# Designing a minibinder against a DUF3489 domain-containing protein

The target was a DUF3489 domain-containing protein from Alphaproteobacteria, or possibly one domain of it. Its site was a largely helical surface that combined small residues, aromatic rings and positively charged side chains.

Target sequence: MSKTTKPKSKKASSVKSKTKAEQVFSLLARPAGASIAEMMKSTSWQAHSVRGFLAGSLKKKGHTVSSELDQGGVRRYRLATAVEA

Starting minibinder, 92 residues: GKKYKYLILINMFKKDEIMGSYLLDENGNEIKPDEDISDEEWDKMKMTGYDLNDEKEFKKMMKKVKDKKIRKEIKEARKKGFEAYGYELEYQ

Modelled complex:
């Protein structure tokens, strides 16, 4: 009896359900973080829209974003672990 | 140089859409820049945020926003339960 032929019970309609906000959050959660350009590319947002999202929406949800310059002089943003107690 | 003073962001955060994003001058009127603001210029600015769904912060920001279209969009966003933020931009 075949036990491995069940390729249908996978992703339903949620294959593309990741919001742009969730995409940014995923990028920021990486160890290397993300540049403004990377977040713009992932979301198709303008630069000032990305910057506003980092400054407001993430703060409202209890996240803090830190940044540092990488070796190429590009500023990379990351989630800090500043969840309030 | 301080050309930009405020940034208004209205988004349907849960639905992955930004409804509007606007840059304003010191008089509270919209600026339509010819080019994107460089990362270097952005890095010189400190952003102070206002949650426009909070009544006190909304009132403070609305005293600064003079553009009638943008004021109307902020009010509509509040009515529909959308997130709306205002930022004061200060050059350091």
């Amino acid at each position: 009896m075949s036990k491995t032929t069940k390729p249908k019970s996978k992703k339903a309609s949620s294959v593309k359900s990741k919001t742009k906000a969730e995409q940014v959050f995923s990028l920021l959660a990486r160890p290397a973080g993300a540049s403004i350009a990377e977040m713009m590319k992932s979301t198709s947002w303008q630069a000032h829209s990305v910057r506003g999202f980092l400054a407001g929406s993430l703060k409202k949800k209890g996240h803090t974003v830190s940044s540092e310059l990488d070796q190429g002089g590009v500023r990379r943003y990351r989630l800090a672990t500043a969840v309030e107690a | 140089g301080k050309k930009y003073k405020y940034l208004i962001l209205i988004n349907m955060f849960k639905k992955d859409e930004i409804m509007g994003s606007y840059l304003l001058d010191e008089n509270g009127n919209e600026i339509k820049p010819d080019e994107d603001i460089s990362d270097e210029e952005w890095d010189k600015m400190k952003m102070t945020g206002y949650d426009l769904n909070d009544e006190k912060e909304f009132k403070k920001m609305m005293k600064k926003v003079k553009d009638k279209k943008i004021r109307k969009e902020i009010k509509e966003a509040r009515k529909k339960g959308f997130e709306a933020y205002g930022y004061e931009l200060e050059y350091q």

All structures and binding outcomes here were computed, and none was checked by experiment. Each mutant was made from the best binder so far, called the template, and compared with it.

1. Under G49V, the predicted affinity moved upward. The glycine, in the binder's third strand, had made no steady target contact, whereas valine just reached target A55 and G56. A small hydrophobic group may have suited that flat patch, although such light contact explained little. This mutant became the template.

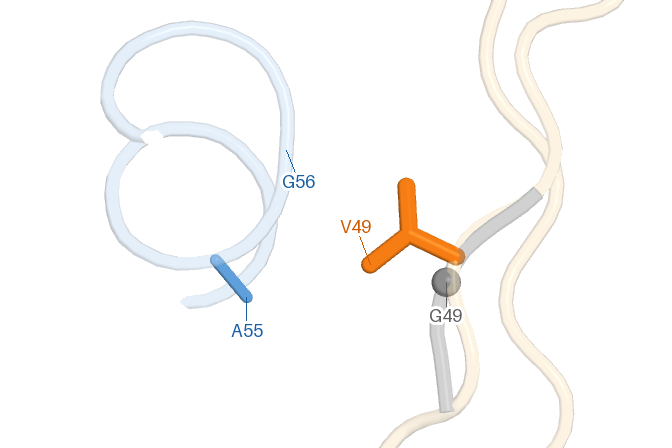
G49V is shown beside target A55 and G56, with the old side chain gray, the new one orange and target residues blue. The close-ups each come from a single predicted structure, whose polar contacts are dashed; the description keeps to bonds found in a majority of the models.

2. As a variant of the template, L24F was predicted to be a stronger binder. Neither residue at this second-strand position kept contact with the target, so the effect was probably indirect. Binder N11 gained a hydrogen bond to the target's S49 backbone, and binder P33 met target Q46. Binder L9 left target S49 and G52 to replace binder L7 against target H48. The mutation was kept.

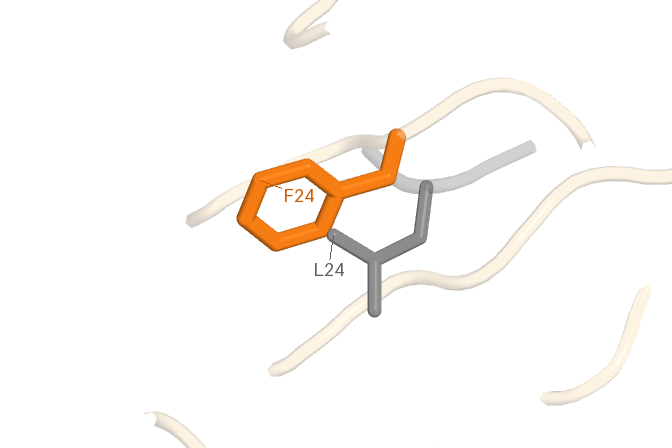
L24F is shown with no target residue near enough to draw.

3. When the binder took on N11H, its modelled engagement with the target was greatly impaired. In the first strand, histidine lay against target S49 and G52 but lacked asparagine's hydrogen bond to the S49 backbone. Binder F13 also lost target W45 and F53, and binder E83 lost its hydrogen bond to target S57. The rigid ring may have unsettled its neighbours. N11 stayed.

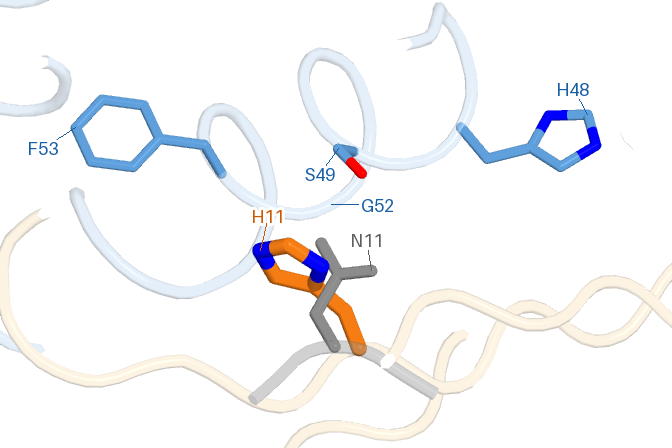
N11H is shown with target H48, S49, G52 and F53.

4. Under E17G and Y85F together, the computed affinity rose. Glycine in the second strand grazed target K20 and W45, where glutamate had made no lasting contact. In the fourth strand, phenylalanine covered target G56, S57 and K60 as tyrosine had, suggesting that the hydroxyl was dispensable. Binder D16 lost its salt bridge to target K61. Neither mutation could be credited alone, and both were carried forward.

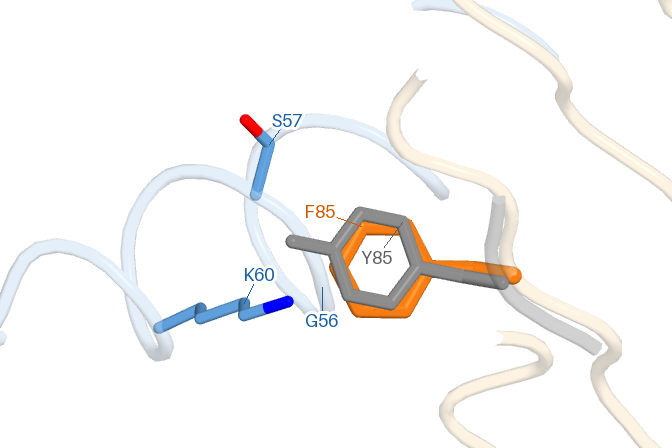
Y85F is shown with target G56, S57 and K60.

5. The mutant carrying D16N, W42L and Y87F was predicted to be a far weaker binder. Binder loop residue 16 lost its hydrogen bond to the target's K20 backbone, and leucine in the first helix kept target R51 but lost H48. In the fourth strand, phenylalanine still touched target G52 but had no hydroxyl to bond to its backbone. Any of these losses could have mattered, and the template was unchanged.

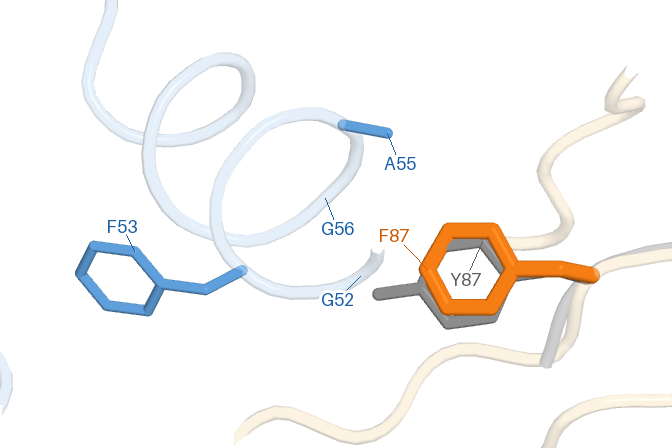
Y87F is shown with target G52, F53, A55 and G56.

6. With P33Y and F85Q, engagement was expected to be severely impaired. The binder's loop proline had rested on target Q46, whereas tyrosine found no stable partner, although the backbone of binder K32 now bonded to Q46. Glutamine at 85 kept target G56 but lost S57 and K60, perhaps because a flexible amide could not replace a broad ring. The two effects were not separated, and both mutations were dropped.

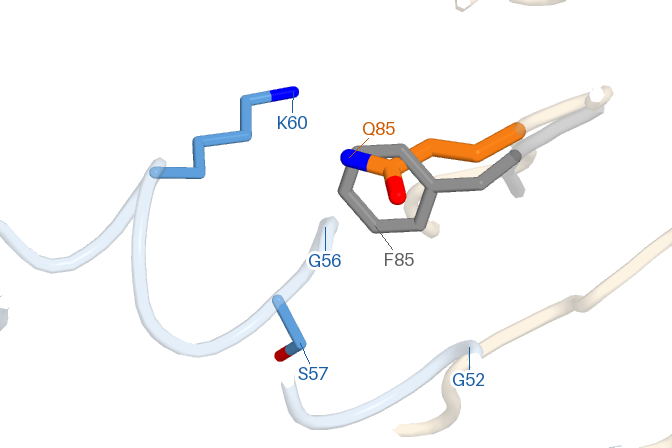
F85Q is shown with target G52, G56, S57 and K60.

7. Under N11Y, the predicted affinity fell sharply. The hydrogen bond to the target's S49 backbone disappeared, and tyrosine made no steady contact in return. Binder I18 gained target S49, while binder V49 lost target A55. Together with the histidine result, this suggested that position 11 accommodated rings poorly. The template stood.

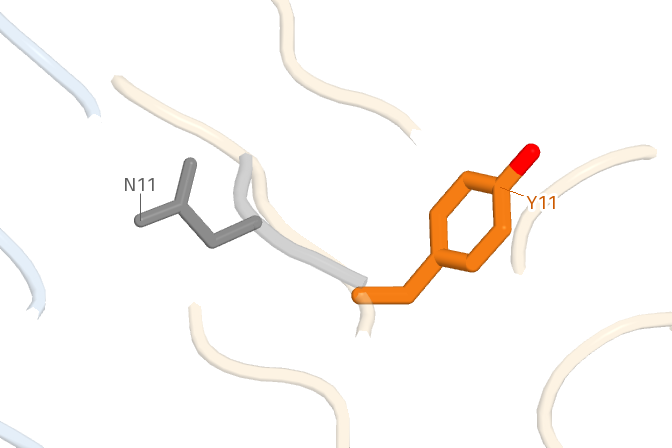
N11Y is shown with the old binder laid onto the new pose and no target residue near enough to draw.

8. As a variant of the template, the combination of L9V, E83I and F85M was a far weaker binder in the prediction. It could not be placed reliably on the target, so its new contacts were unknown. Previously, first-strand L9 had touched target H48, and the binder's F85 ring had covered target G56, S57 and K60. Binder loop residue E83 had made a hydrogen bond to target S57 and a salt bridge to target K61, neither possible for an isoleucine side chain. None of the three was kept.

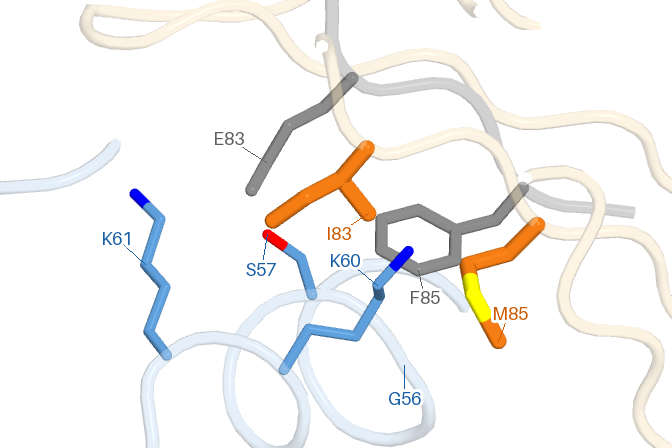
F85M and E83I are shown with target G56, S57, K60 and K61.

9. When the binder took on K5P, N11Q and P33S, its modelled engagement was enhanced. Glutamine, one methylene longer than asparagine, bonded to the backbones of both target S49 and F53 and lay against G52. Serine only brushed target Q46, but the backbones of binder K32 and D34 gained hydrogen bonds to it. Loop position 5 had no steady target contact before or after. The longer amide was a plausible contributor, though it was not tested alone. All three entered the template.

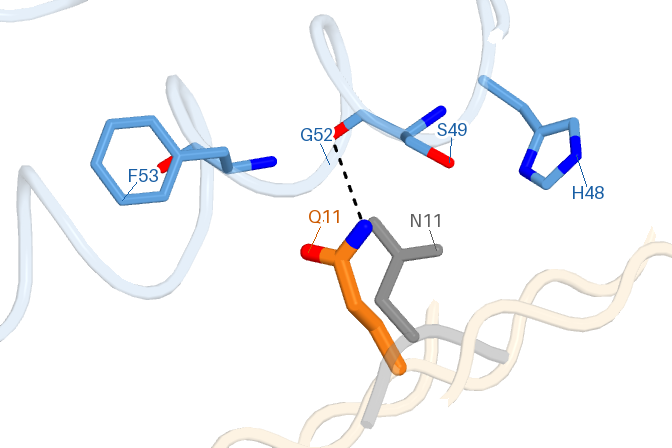
N11Q is shown with target H48, S49, G52 and F53.

10. Under F85L, the computed affinity dropped steeply. No dependable binding arrangement emerged once the ring over target G56, S57 and K60 was replaced. Leucine is hydrophobic too, so this single mutation suggested that size and shape mattered: glycine leaves a helix backbone exposed, and a flat ring can lie closely against it. F85 was retained.

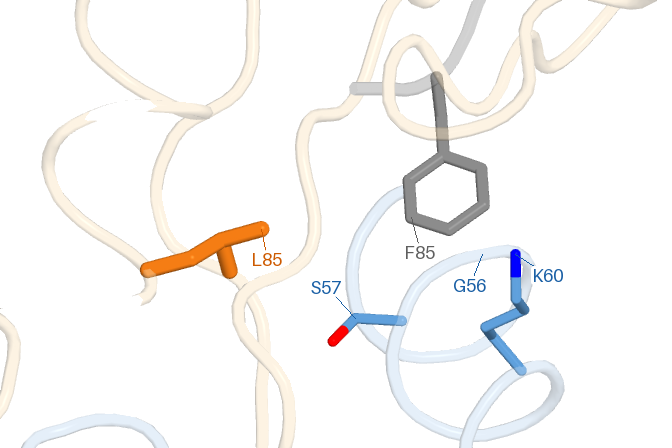
F85L is shown laid onto the template's pose, with target G56, S57 and K60.

11. The mutant with S21N, L23R and E83A was predicted to bind much more weakly. Its position on the target was uncertain. In the template's second strand, S21 had hydrogen-bonded to target H48 and S49, and L23 had leaned on H48. Asparagine may have been too large, arginine may have been repelled by the basic site, and alanine could not make glutamate's bonds to target S57 and K61. The causes could not be separated, and all three were discarded.

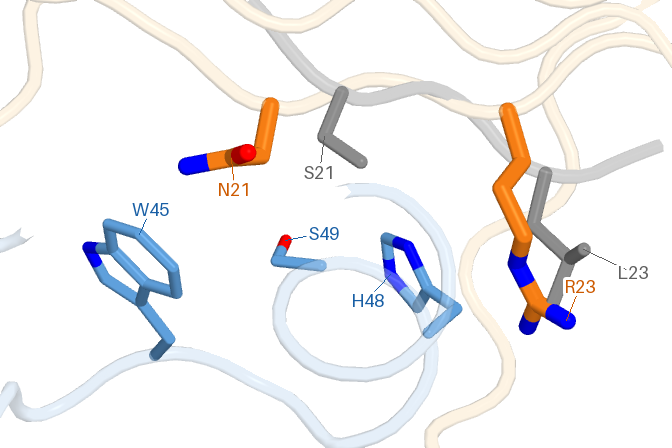
S21N and L23R are shown with target W45, H48 and S49.

12. With F13S, engagement was expected to be impaired. The first-strand phenylalanine had packed against target F53 and S57, whereas serine only skimmed S57. Losing the contact between two aromatic side chains probably accounted for the decline. F13 stayed.

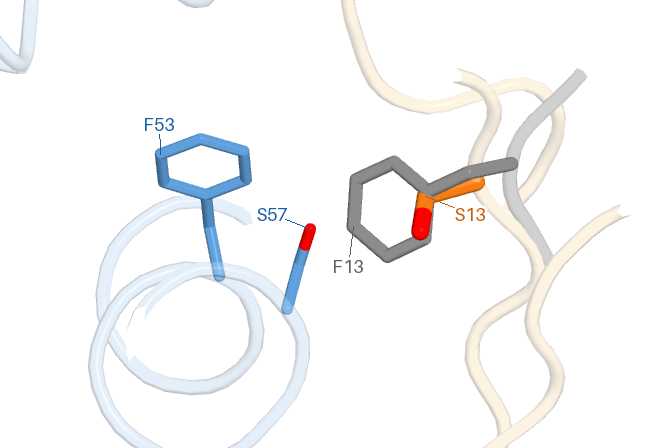
F13S is shown with target F53 and S57.

13. Under F82K, the predicted affinity moved upward. Neither side chain at this loop position held a target contact. Elsewhere, binder M19 settled against target W45 and S49 as binder I18 left W45. Lysine generally tolerates solvent better than phenylalanine, but the contacts offered no direct explanation. The mutant became the template.

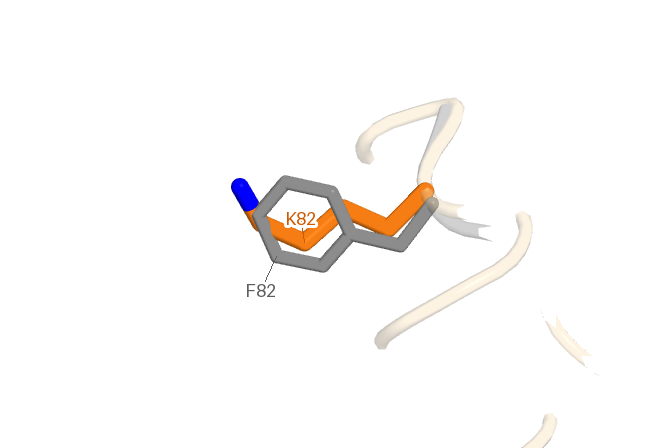
F82K is shown with no target residue near enough to draw.

14. As a variant of the template, F85A with Y87M was computed to be a far weaker binder. The complex could not be modelled with confidence. The two fourth-strand rings had together covered target G52, A55, G56, S57 and K60, and replacing them presumably cost both that broad packing and the hydrogen bond to the G52 backbone. Both rings were retained.

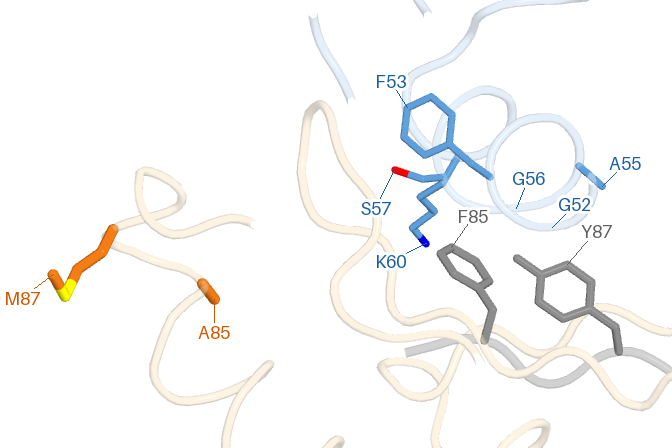
Y87M and F85A are shown laid onto the template's pose, with target G52, F53, A55, G56, S57 and K60.

15. When the binder took on L9F and Y22F, its predicted engagement was impaired. Binder F9 kept target H48 and added G52, while second-strand residue 22 lost its faint contact with H48. Binder Q11 gained packing against target S49 but lost its bond to the F53 backbone, and binder I18 replaced M19 against target W45 and S49. The larger residue at 9 may have crowded binder Q11, though Y22F could also have contributed. Neither was kept.

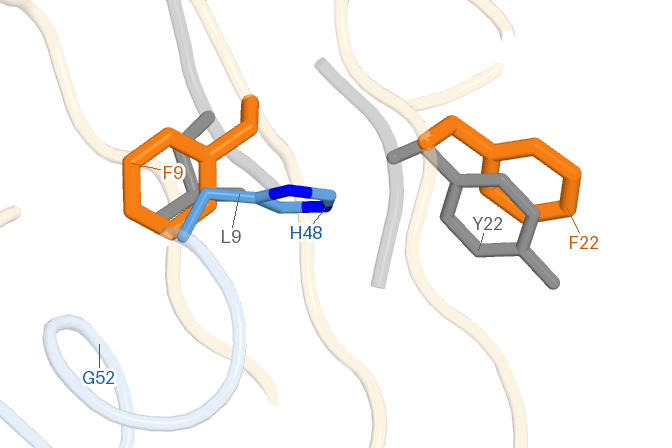
L9F and Y22F are shown with target H48 and G52.

16. Under Y87G, the modelled affinity fell a long way. The binder no longer had a reliable placement. Tyrosine had covered target G52, A55 and G56 while bonding to the G52 backbone. Glycine offered neither ring nor hydroxyl, and may also have loosened the strand. The template was unchanged.

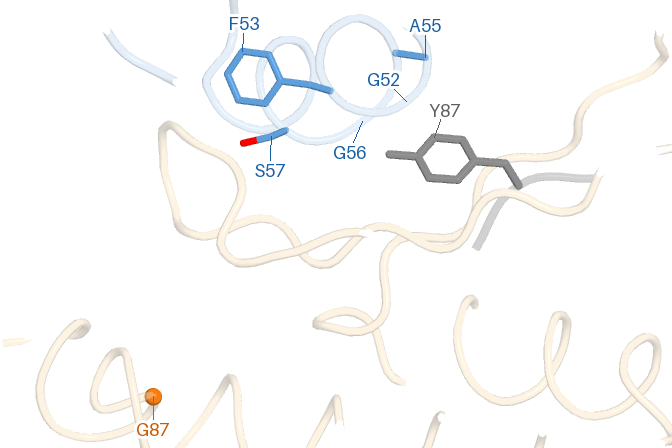
Y87G is shown laid onto the template's pose, with target G52, F53, A55, G56 and S57.

17. The mutant with S38D and F85Y was predicted to be a weaker binder. Binder loop position 38 had no lasting target contact in either form, and tyrosine covered target G56, S57 and K60 just as phenylalanine had. The contacts therefore did not explain the result. It agreed with mutant 4 in favoring phenylalanine, but both comparisons included a second mutation. The pair was dropped.

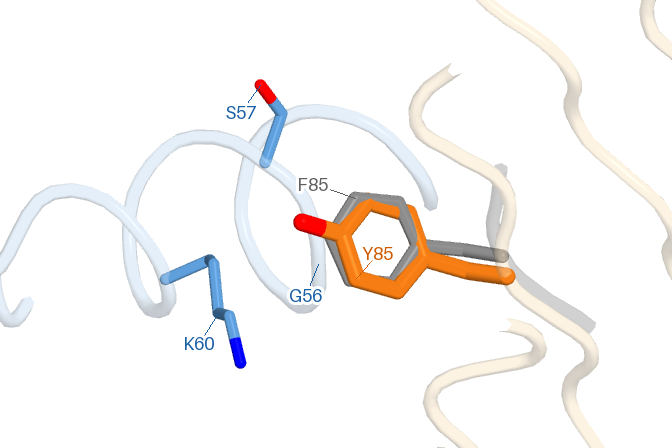
F85Y is shown with target G56, S57 and K60.

18. With Y87N, engagement was expected to be greatly impaired. No trustworthy pose was found. Asparagine can donate a hydrogen bond, but it was probably too short to reach the target's G52 backbone and too small to cover A55 and G56 as tyrosine had. Y87 stayed.

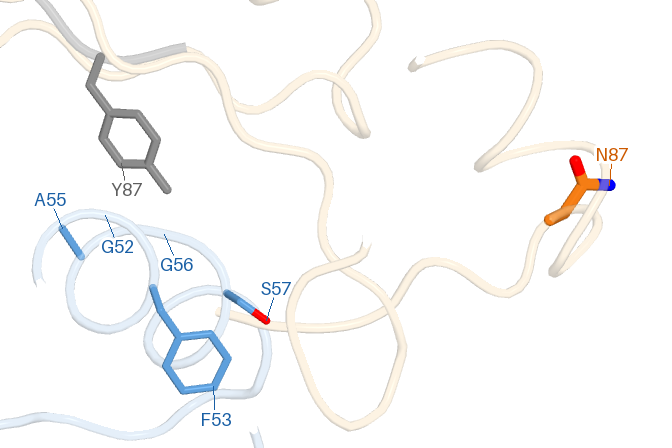
Y87N is shown laid onto the template's pose, with target G52, F53, A55, G56 and S57.

The best design overall was mutant 13, which carried K5P, N11Q, E17G, L24F, P33S, G49V, F82K and Y85F. It was predicted to bind far better than the starting design, and its interface was modelled with confidence.

Final sequence: GKKYPYLILIQMFKKDGIMGSYLFDENGNEIKSDEDISDEEWDKMKMTVYDLNDEKEFKKMMKKVKDKKIRKEIKEARKKGKEAFGYELEYQ

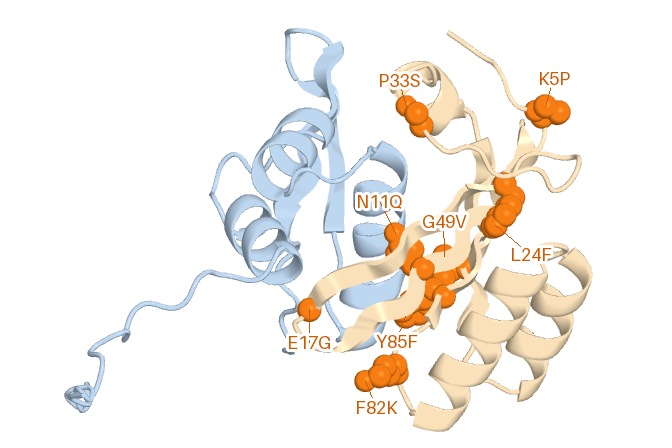
The whole final complex is shown with the target pale blue, the binder pale orange and the side chains that differ from the start as orange spheres.

The predictions favored aromatic rings over the target's glycine-bearing helix: binder Y87 on target G52, A55 and G56, binder F85 on target G56, S57 and K60, and binder F13 on target F53 and S57. At binder position 11 they favored an amide able to bond to the target backbone, glutamine in the best design.

Around this core, binder L9, L23 and W42 packed against target H48, binder M19 met target W45, binder S21 bonded to target H48 and S49, and the binder loop at K32 and D34 held target Q46. Acidic side chains matched the target's positive charges, with binder D39 and D43 at target R51, D43 also at R75, D51 at K60 and E83 at K61. These surrounding positions were either never mutated or changed only in combination, so their individual worth remained uncertain.

The predictions disfavored rings at binder position 11, serine at 13 and, most consistently, non-aromatic residues at 85 or 87. They favored preserving those contacts while varying positions with little or no direct contact, such as 24, 49 and 82.